# Side-chain substitutions in a nanobody against a RelE/ParE family toxin

The target was a type II toxin-antitoxin system RelE/ParE family toxin from Acidobacteriota, or possibly one domain of it.

Target sequence: MSKPVIPRVLAEDDLDRARDHYLATAGTDVAVDFLHDFEKAVTLISRFPETGSPKYGYEPSLAGIRFWPLKKFPFLIFYIETEHQIDVWRVMHSNMDITAGLHDPDSLP

Starting nanobody, numbered sequentially along the chain: QVQLQESGGGSVQAGGSLKLSCAASGRTSRIFDMGWFRQAPGQDREFVATISRVGLAKYADSVKGRFTISRDNAKNTGYLQMNSLKPEDTAVYYCAASVGMFVTSVEQYAYWGQGTQVTVSS

Predicted complex (target, then binder):
């Protein structure tokens, strides 16, 4: 069976902000579409975690990190596979400064 | 440790309605999905509905349009409104919770209530 995909607190906050952004700027239907697009990506990550891009994993502190772009919305899911689970670290808009925002959530106060 | 307590089960005539509640206590901040499953005698536990922390709901085909899942994150409580009930909806209904996202299979839920009986008479 595929590993559980578990969001870290920062990823939950990212998701809340993105949903609320679309709700406020584009309405309920678009916010729901965003959540469906996110759900589909999470399902694929759960089944094929090695398929995501390792582009930012060259730094030692980010070893093993991958990202998965949403299909319909300009967001990237940053995740790392561990022995027992897949941790989603961040859900970031593709235009953001990725390296500035990409840190182990558990290493921050 | 998460503890789940169902309420609201009972007997009703076909076509009637019931609302189930599931109160979560303990380390509830780690729950992403809350779900409802049901088990009729001699059957495996089957998925009924799930709702994520962010509000995305999913339903089994057999209940779409009749059942509505909701949750109140501030109260750590999930709800299942069951309308247009049929005799085939008779089962023990279980509340479940997961720290994983968007899960629908029984084995992906780590926390379970004790169940509440729903009986729908012809």
């Amino acid at each position: 069976m595929s590993k559980p995909v578990i969001p870290r607190v920062l990823a939950e906050d990212d998701l809340d902000r993105a949903r609320d952004h679309y709700l406020a700027t584009a309405g309920t239907d678009v916010a729901v579409d965003f959540l469906h697009d996110f759900e589909k990506a999470v399902t694929l990550i759960s089944r094929f975690p090695e398929t995501g891009s390792p582009k930012y994993g060259y730094e030692p502190s980010l070893a093993g990190i991958r990202f998965w772009p949403l299909k319909k919305f300009p967001f990237l899911i940053f995740y790392i596979e561990t022995e027992h689970q897949i941790d989603v670290w961040r859900v970031m808009h593709s235009n953001m400064d990725i390296t500035a925002g990409l840190h182990d959530p558990d290493s921050l106060p | 440790q998460v503890q789940l307590q169902e309420s609201g089960g009972g007997s009703v005539q076909a076509g009637g309605s019931l609302k189930l509640s599931c109160a979560a206590s303990g380390r509830t901040s780690r729950i992403f999905d809350m779900g409802w499953f049901r088990q009729a005698p001699g059957q495996d536990r089957e998925f009924v509905a799930t709702i994520s922390r962010v509000g995305l709901a999913k339903y089994a085909d057999s209940v779409k349009g009749r059942f509505t899942i909701s949750r109140d994150n501030a109260k750590n409580t999930g709800y299942l409104q069951m309308n247009s009930l049929k005799p085939e909806d008779t089962a023990v209904y279980y509340c479940a919770a997961s720290v994983g996202m968007f899960v629908t299979s029984v084995e992906q839920y780590a926390y379970w209530g004790q169940g509440t009986q729903v009986t729908v008479s012809s």

All structures and changes in binding described here were computed, and none was measured in the laboratory.

## Contacts with the target's helices

Engineered into the starting nanobody, which served as the first baseline, Arg53Ser and Glu107Asp were predicted to loosen binding greatly. Arg53, in CDR2, had lain against the target's Glu12 and formed salt bridges with Glu12 and Asp16, whereas Glu107, in CDR3, only grazed the target's Met1. The variant could not be placed reliably. Losing a positive charge beside acidic residues seemed the likelier cause, although this design did not separate the substitutions.

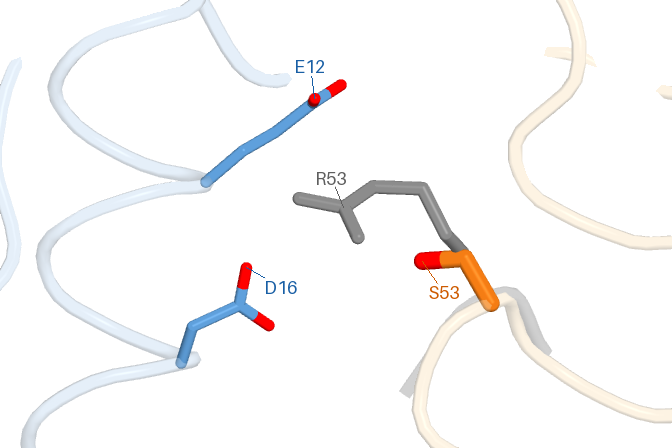
Arg53Ser is overlaid on the baseline pose near target Glu12 and Asp16, with the old side chain gray, the new one orange and target residues blue. Throughout, dashed lines are the polar contacts of just the one model drawn; only those that persist from model to model count as bonds in the text.

Once Leu56Tyr and Phe102Val were introduced, the nanobody was expected to bind far more loosely. Leu56, in CDR2, had rested on the target's Leu35, His36 and Glu39, and Phe102, in CDR3, on the adjoining Phe38, Glu39 and Val42. No dependable complex emerged. With one side chain enlarged and the other shortened, either could have spoiled the fit along this helix.

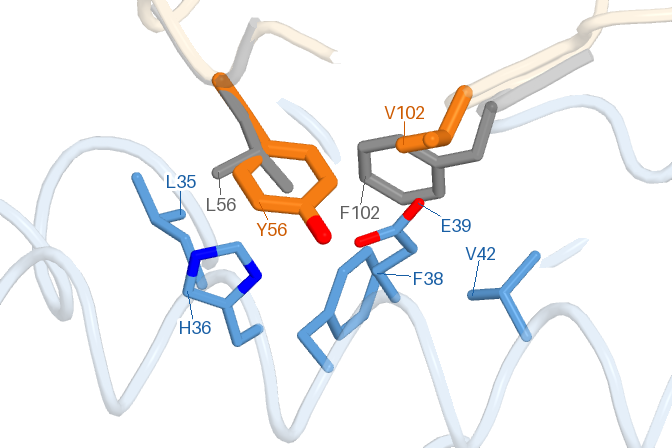
Leu56Tyr and Phe102Val are overlaid on the baseline pose beside target Leu35, His36, Phe38, Glu39 and Val42.

For Phe32Leu, the prediction was a steep fall in binding. The CDR1 phenylalanine had covered the target's Pro7 and Leu15, but with leucine the binding arrangement became uncertain. Hydrophobicity alone was apparently insufficient, perhaps because leucine lacks the reach and flat face that let an aromatic ring sit against proline.

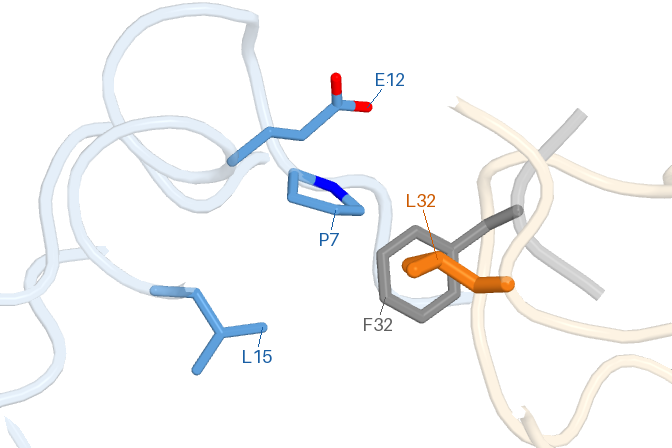
Phe32Leu is shown with target Pro7, Glu12 and Leu15.

With Arg53Ala, predicted binding was much poorer, and the model found no convincing placement. A methyl group cannot replace arginine's salt bridges to the target's Glu12 and Asp16. Because this substitution was made alone, it showed that removing the arginine side chain was enough to undo the modelled interface.

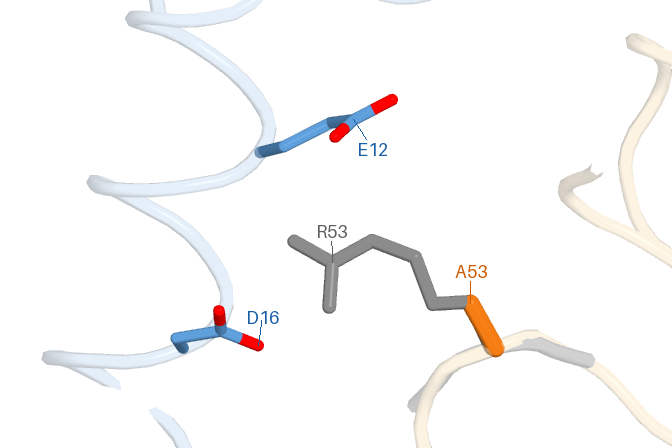
Arg53Ala is superimposed on the baseline pose near target Glu12 and Asp16.

Edited by Leu56Asn, the nanobody was predicted to bind far less strongly. Asparagine is close to leucine in size, but it offered a polar amide where leucine had met the target's Leu35, His36 and Glu39. The complex was no longer well defined, suggesting that this patch needed a nonpolar partner.

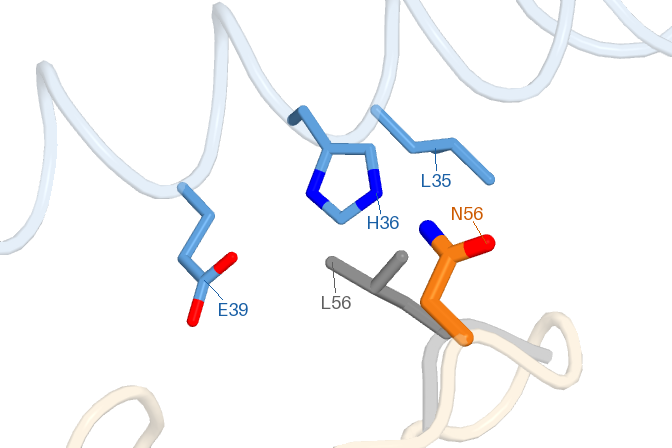
Leu56Asn is overlaid on the baseline pose beside target Leu35, His36 and Glu39.

Introduced alone into the baseline, Leu56Tyr sharply weakened modelled binding and again left the orientation unresolved. It could therefore account for the earlier result with Phe102Val, whose own effect remained unknown. The bulky ring probably fitted poorly against the target's Leu35, His36 and Glu39. Taken with asparagine, it pointed to a preference for a medium-sized aliphatic residue.

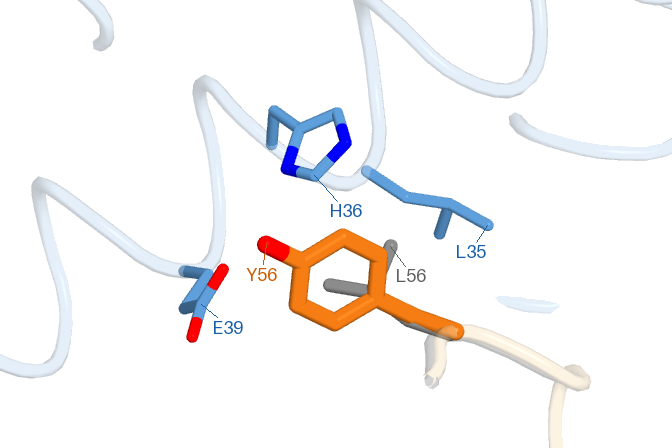
Leu56Tyr alone is superimposed on the baseline pose beside target Leu35, His36 and Glu39.

## The N-terminal strand and the acidic patch

Once Met101Leu and Phe102Val were combined, the nanobody was predicted to bind much more loosely. Met101, in CDR3, had made a main-chain hydrogen bond with the target's Val5, while its side chain nestled among Val5, Pro7, Phe38, Val42 and Val88. The variant had no trustworthy pose. Branched leucine may have fitted this hollow less well than flexible methionine, or valine may have left the target's Phe38 and Val42 poorly covered.

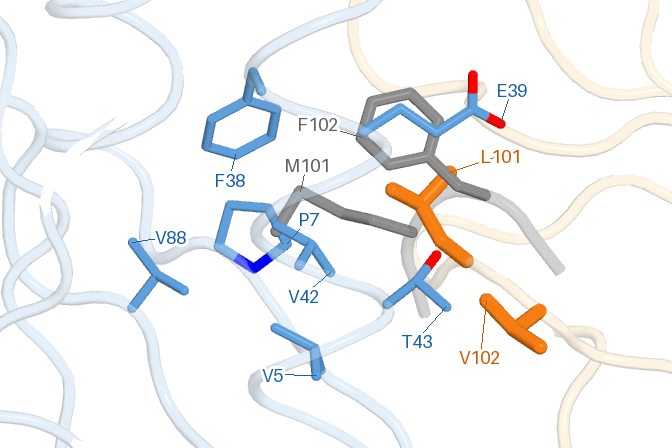
Met101Leu and Phe102Val are shown with target Val5, Pro7, Phe38, Glu39, Val42, Thr43 and Val88.

The forecast for Gln108Glu was a large drop in binding. Gln108, in CDR3, had made no persistent contact with the target, yet the variant could not be positioned with confidence. The contacts did not explain this result, although the added negative charge might have disturbed the loop or been unwelcome near a partly acidic surface.

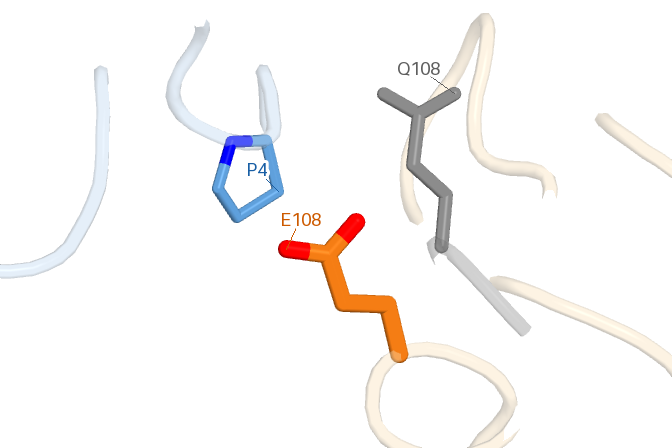
Gln108Glu is shown with target Pro4.

When Arg53Ile was made, binding was expected to be far poorer, and no clear binding mode remained. Isoleucine supplies more nonpolar bulk than serine or alanine, but it is equally unable to pair with the target's Glu12 and Asp16. The shared outcome suggested that this position required positive charge and reach.

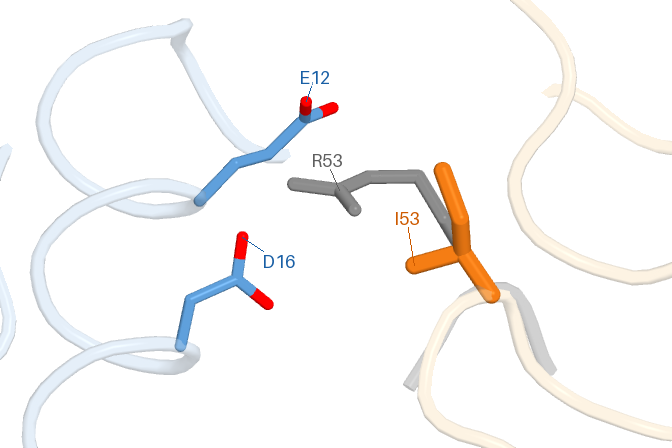
Arg53Ile is overlaid on the baseline pose near target Glu12 and Asp16.

Carrying Val99Ala and Glu107Gln, the nanobody was predicted to bind much less strongly. Val99, in CDR3, had leaned on Ile6 in the target's N-terminal strand, while Glu107 had only brushed the target's Met1. The resulting complex was too uncertain to interpret. Trimming valine plausibly cost a hydrophobic contact, but an effect of neutralizing Glu107 could not be excluded. The starting sequence remained the baseline.

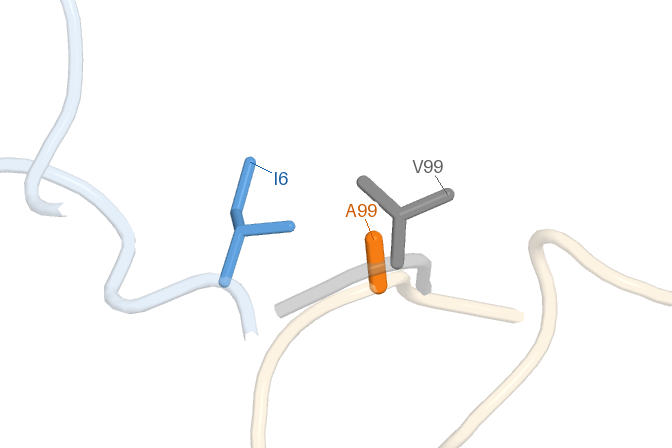
Val99Ala is superimposed on the baseline pose beside target Ile6.

Engineered into the baseline, Gly100Ser was predicted to tighten binding greatly. The CDR3 glycine had made only glancing contact with the target's Val5 and Ile6, whereas serine settled against Pro4. A small side chain probably added useful contact surface, and it may also have restrained the loop next to the main-chain hydrogen bond of Met101. This design became the new baseline.

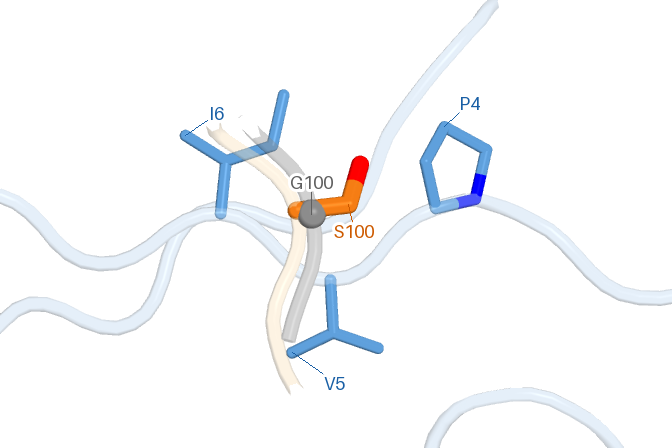
Gly100Ser is shown with target Pro4, Val5 and Ile6.

## The hydrophobic centre and its edges

Once Val54Ile and Phe102Tyr were added, modelled binding became far looser. Val54, in CDR2, had contacted the target's Leu15 and Leu35 and formed a backbone hydrogen bond to Arg19. The design yielded no reliable arrangement. An extra carbon at position 54 may have caused crowding, or the tyrosine hydroxyl may have been poorly accommodated near the target's Phe38, Glu39 and Val42.

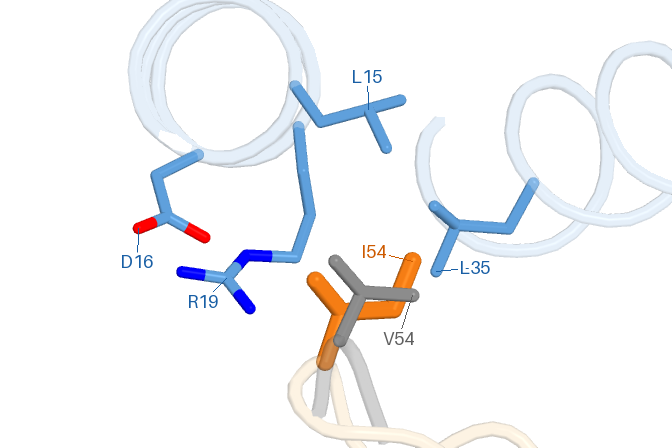
Val54Ile is overlaid on the baseline pose near target Leu15, Asp16, Arg19 and Leu35.

For Asp33Thr with Ser100Gly, the computed verdict was that binding fell steeply. Position 33, in CDR1, had no lasting target contact as either residue. Restoring glycine exchanged the contact with the target's Pro4 for the former slight touch on Val5 and Ile6, and the nanobody's Arg53 also ceased to lie against Glu12. This agreed with the earlier comparison of glycine and serine, leaving the contribution of Asp33Thr unknown.

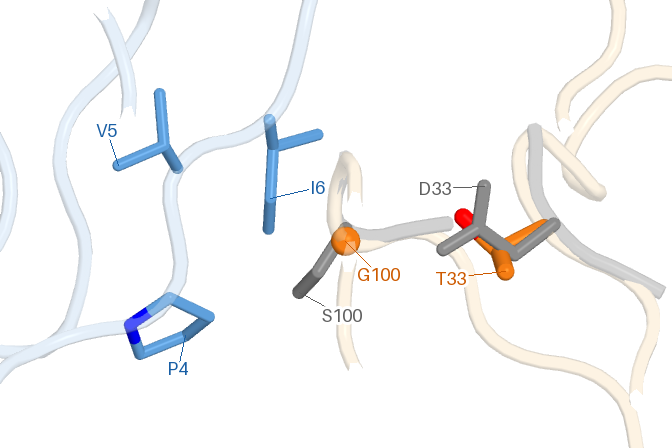
Ser100Gly and Asp33Thr are shown with target Pro4, Val5 and Ile6.

With Ser29Asn and Met101Ile, binding was predicted to be much poorer. Ser29, in CDR1, had scarcely reached the target's Glu12, whereas Met101 in this baseline filled the space among Pro7, Phe38, Val42 and Val88. The variant's placement was unreliable. Isoleucine branches next to the backbone and may not have reached as deeply as methionine, though the substitutions were not tested separately.

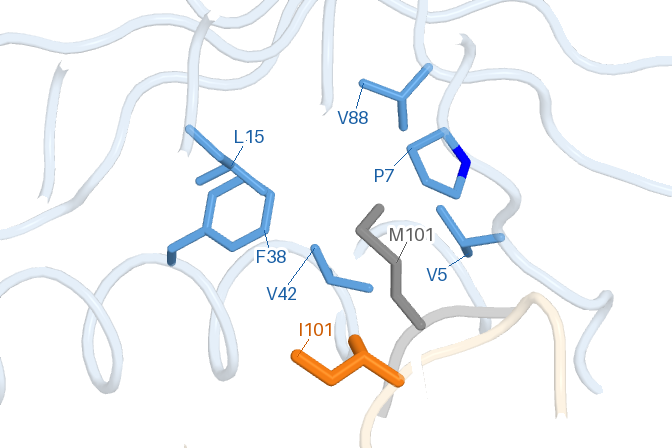
Met101Ile is superimposed on the baseline pose among target Val5, Pro7, Leu15, Phe38, Val42 and Val88.

Edited by Ser29Asp and Met101Asn, the nanobody was expected to bind far less strongly, and the model did not settle on a complex. Aspartate would bring negative charge close to the target's Glu12, and asparagine would put a polar amide into the hydrophobic hollow beside Phe38 and Val42. Either could have been costly, and the Gly100Ser design remained the baseline.

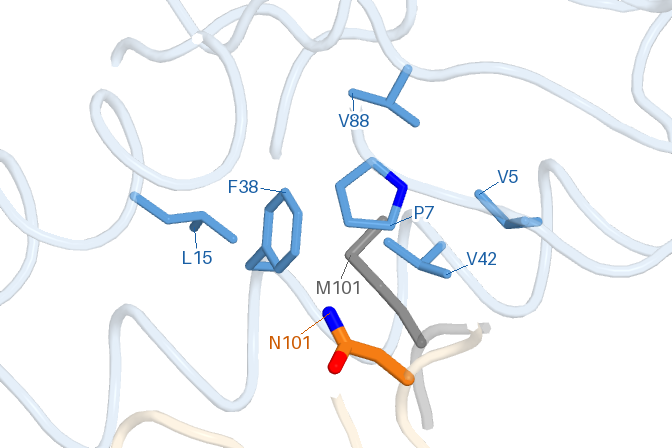
Met101Asn is overlaid on the baseline pose among target Val5, Pro7, Leu15, Phe38, Val42 and Val88.

Engineered into that baseline, Arg53Lys and Ser100Ala clearly tightened predicted binding. Arg53 had by then been salt-bridged only to the target's Asp16; lysine paired with Glu12 instead, while still lying against it. Alanine preserved the contact with the target's Pro4, suggesting that the serine hydroxyl was dispensable. In CDR1, Arg30 gained a hydrogen bond to the backbone of the target's Pro7 and a salt bridge with Glu12, which Phe32 now also contacted.

Unlike the uncharged replacements at position 53, lysine retained a long, positive side chain suited to the acidic patch. The gain could not be assigned to either substitution alone, and both were carried forward.

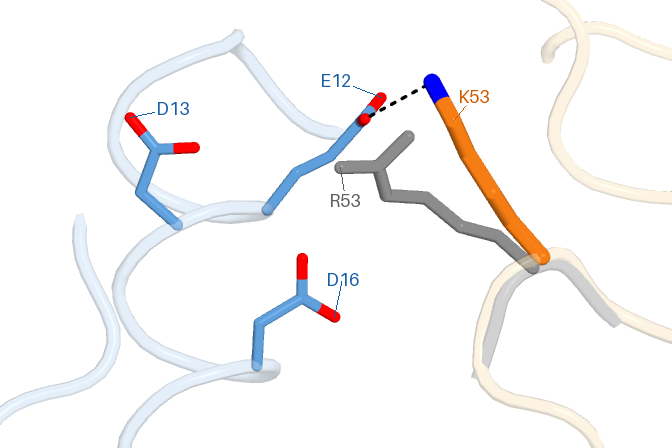
Arg53Lys is shown with target Glu12, Asp13 and Asp16.

Once Leu56Ile and Ser98Thr were introduced, the nanobody was predicted to bind distinctly more tightly. Isoleucine kept leucine's contacts with the target's Leu35, His36 and Glu39, consistent with a preference for aliphatic residues of this size. Position 98, in CDR3, made no sustained target contact before or after, so any effect of threonine was presumably indirect.

Elsewhere, the nanobody's Arg30 came to rest on the target's Val9, and its Gln108 on Pro4. Lys53 lost its packing against Glu12 but kept the salt bridge, and Val54 lost both its contact with Leu15 and its hydrogen bond to Arg19. These mixed changes did not reveal which substitution was responsible, and both were retained.

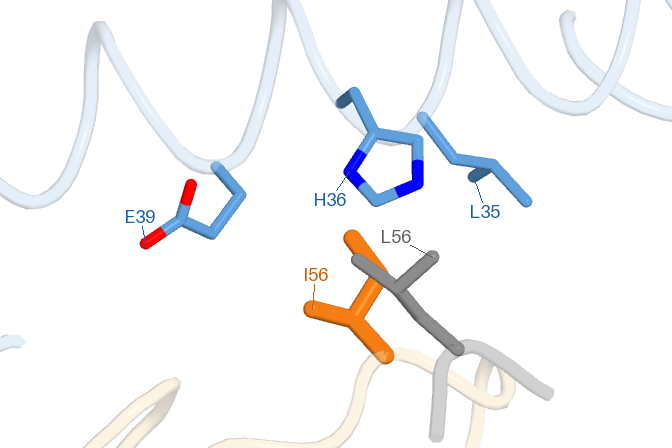
Leu56Ile is shown with target Leu35, His36 and Glu39.

## What the target wants from a binder

The best design combined Arg53Lys, Leu56Ile, Ser98Thr and Gly100Ala. Its interface was modelled with confidence, and its predicted binding was far stronger than that of the starting nanobody.

Final sequence: QVQLQESGGGSVQAGGSLKLSCAASGRTSRIFDMGWFRQAPGQDREFVATISKVGIAKYADSVKGRFTISRDNAKNTGYLQMNSLKPEDTAVYYCAATVAMFVTSVEQYAYWGQGTQVTVSS

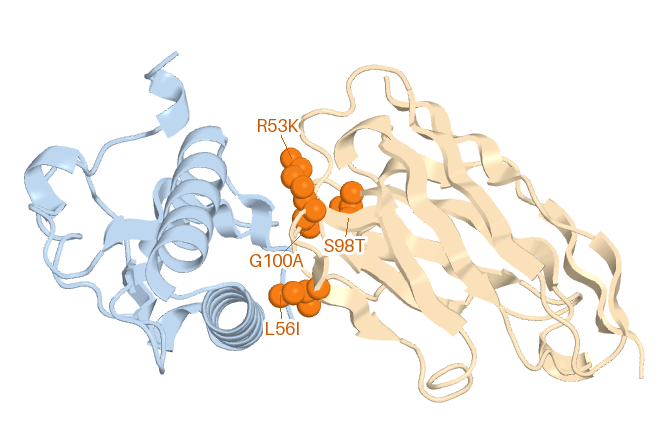
The final complex is shown with the target pale blue, the nanobody pale orange and the side chains that differ from the start as orange spheres.

Along the target's N-terminal segment, the predictions favored a small side chain at binder position 100, serine or alanine, against Pro4, and the aromatic Phe32 against Pro7. The nanobody's Val99 covered Ile6, its Met101 hydrogen-bonded to the Val5 backbone, and Met101 and Phe102 together covered Phe38 and Val42. These three hydrophobic residues appeared worth keeping, although each was replaced only alongside another substitution.

On the helices, the predictions favored long, positive side chains facing the acidic residues: binder Lys53 and Arg30 at Glu12, and Lys58 at Glu39. Of these, only position 53 was varied. The target's Leu35 was met by Val54 and by position 56, which suited leucine or isoleucine.

The predictions argued against uncharged residues at binder position 53, asparagine or tyrosine at 56, leucine at 32, glycine at 100 and glutamate at 108.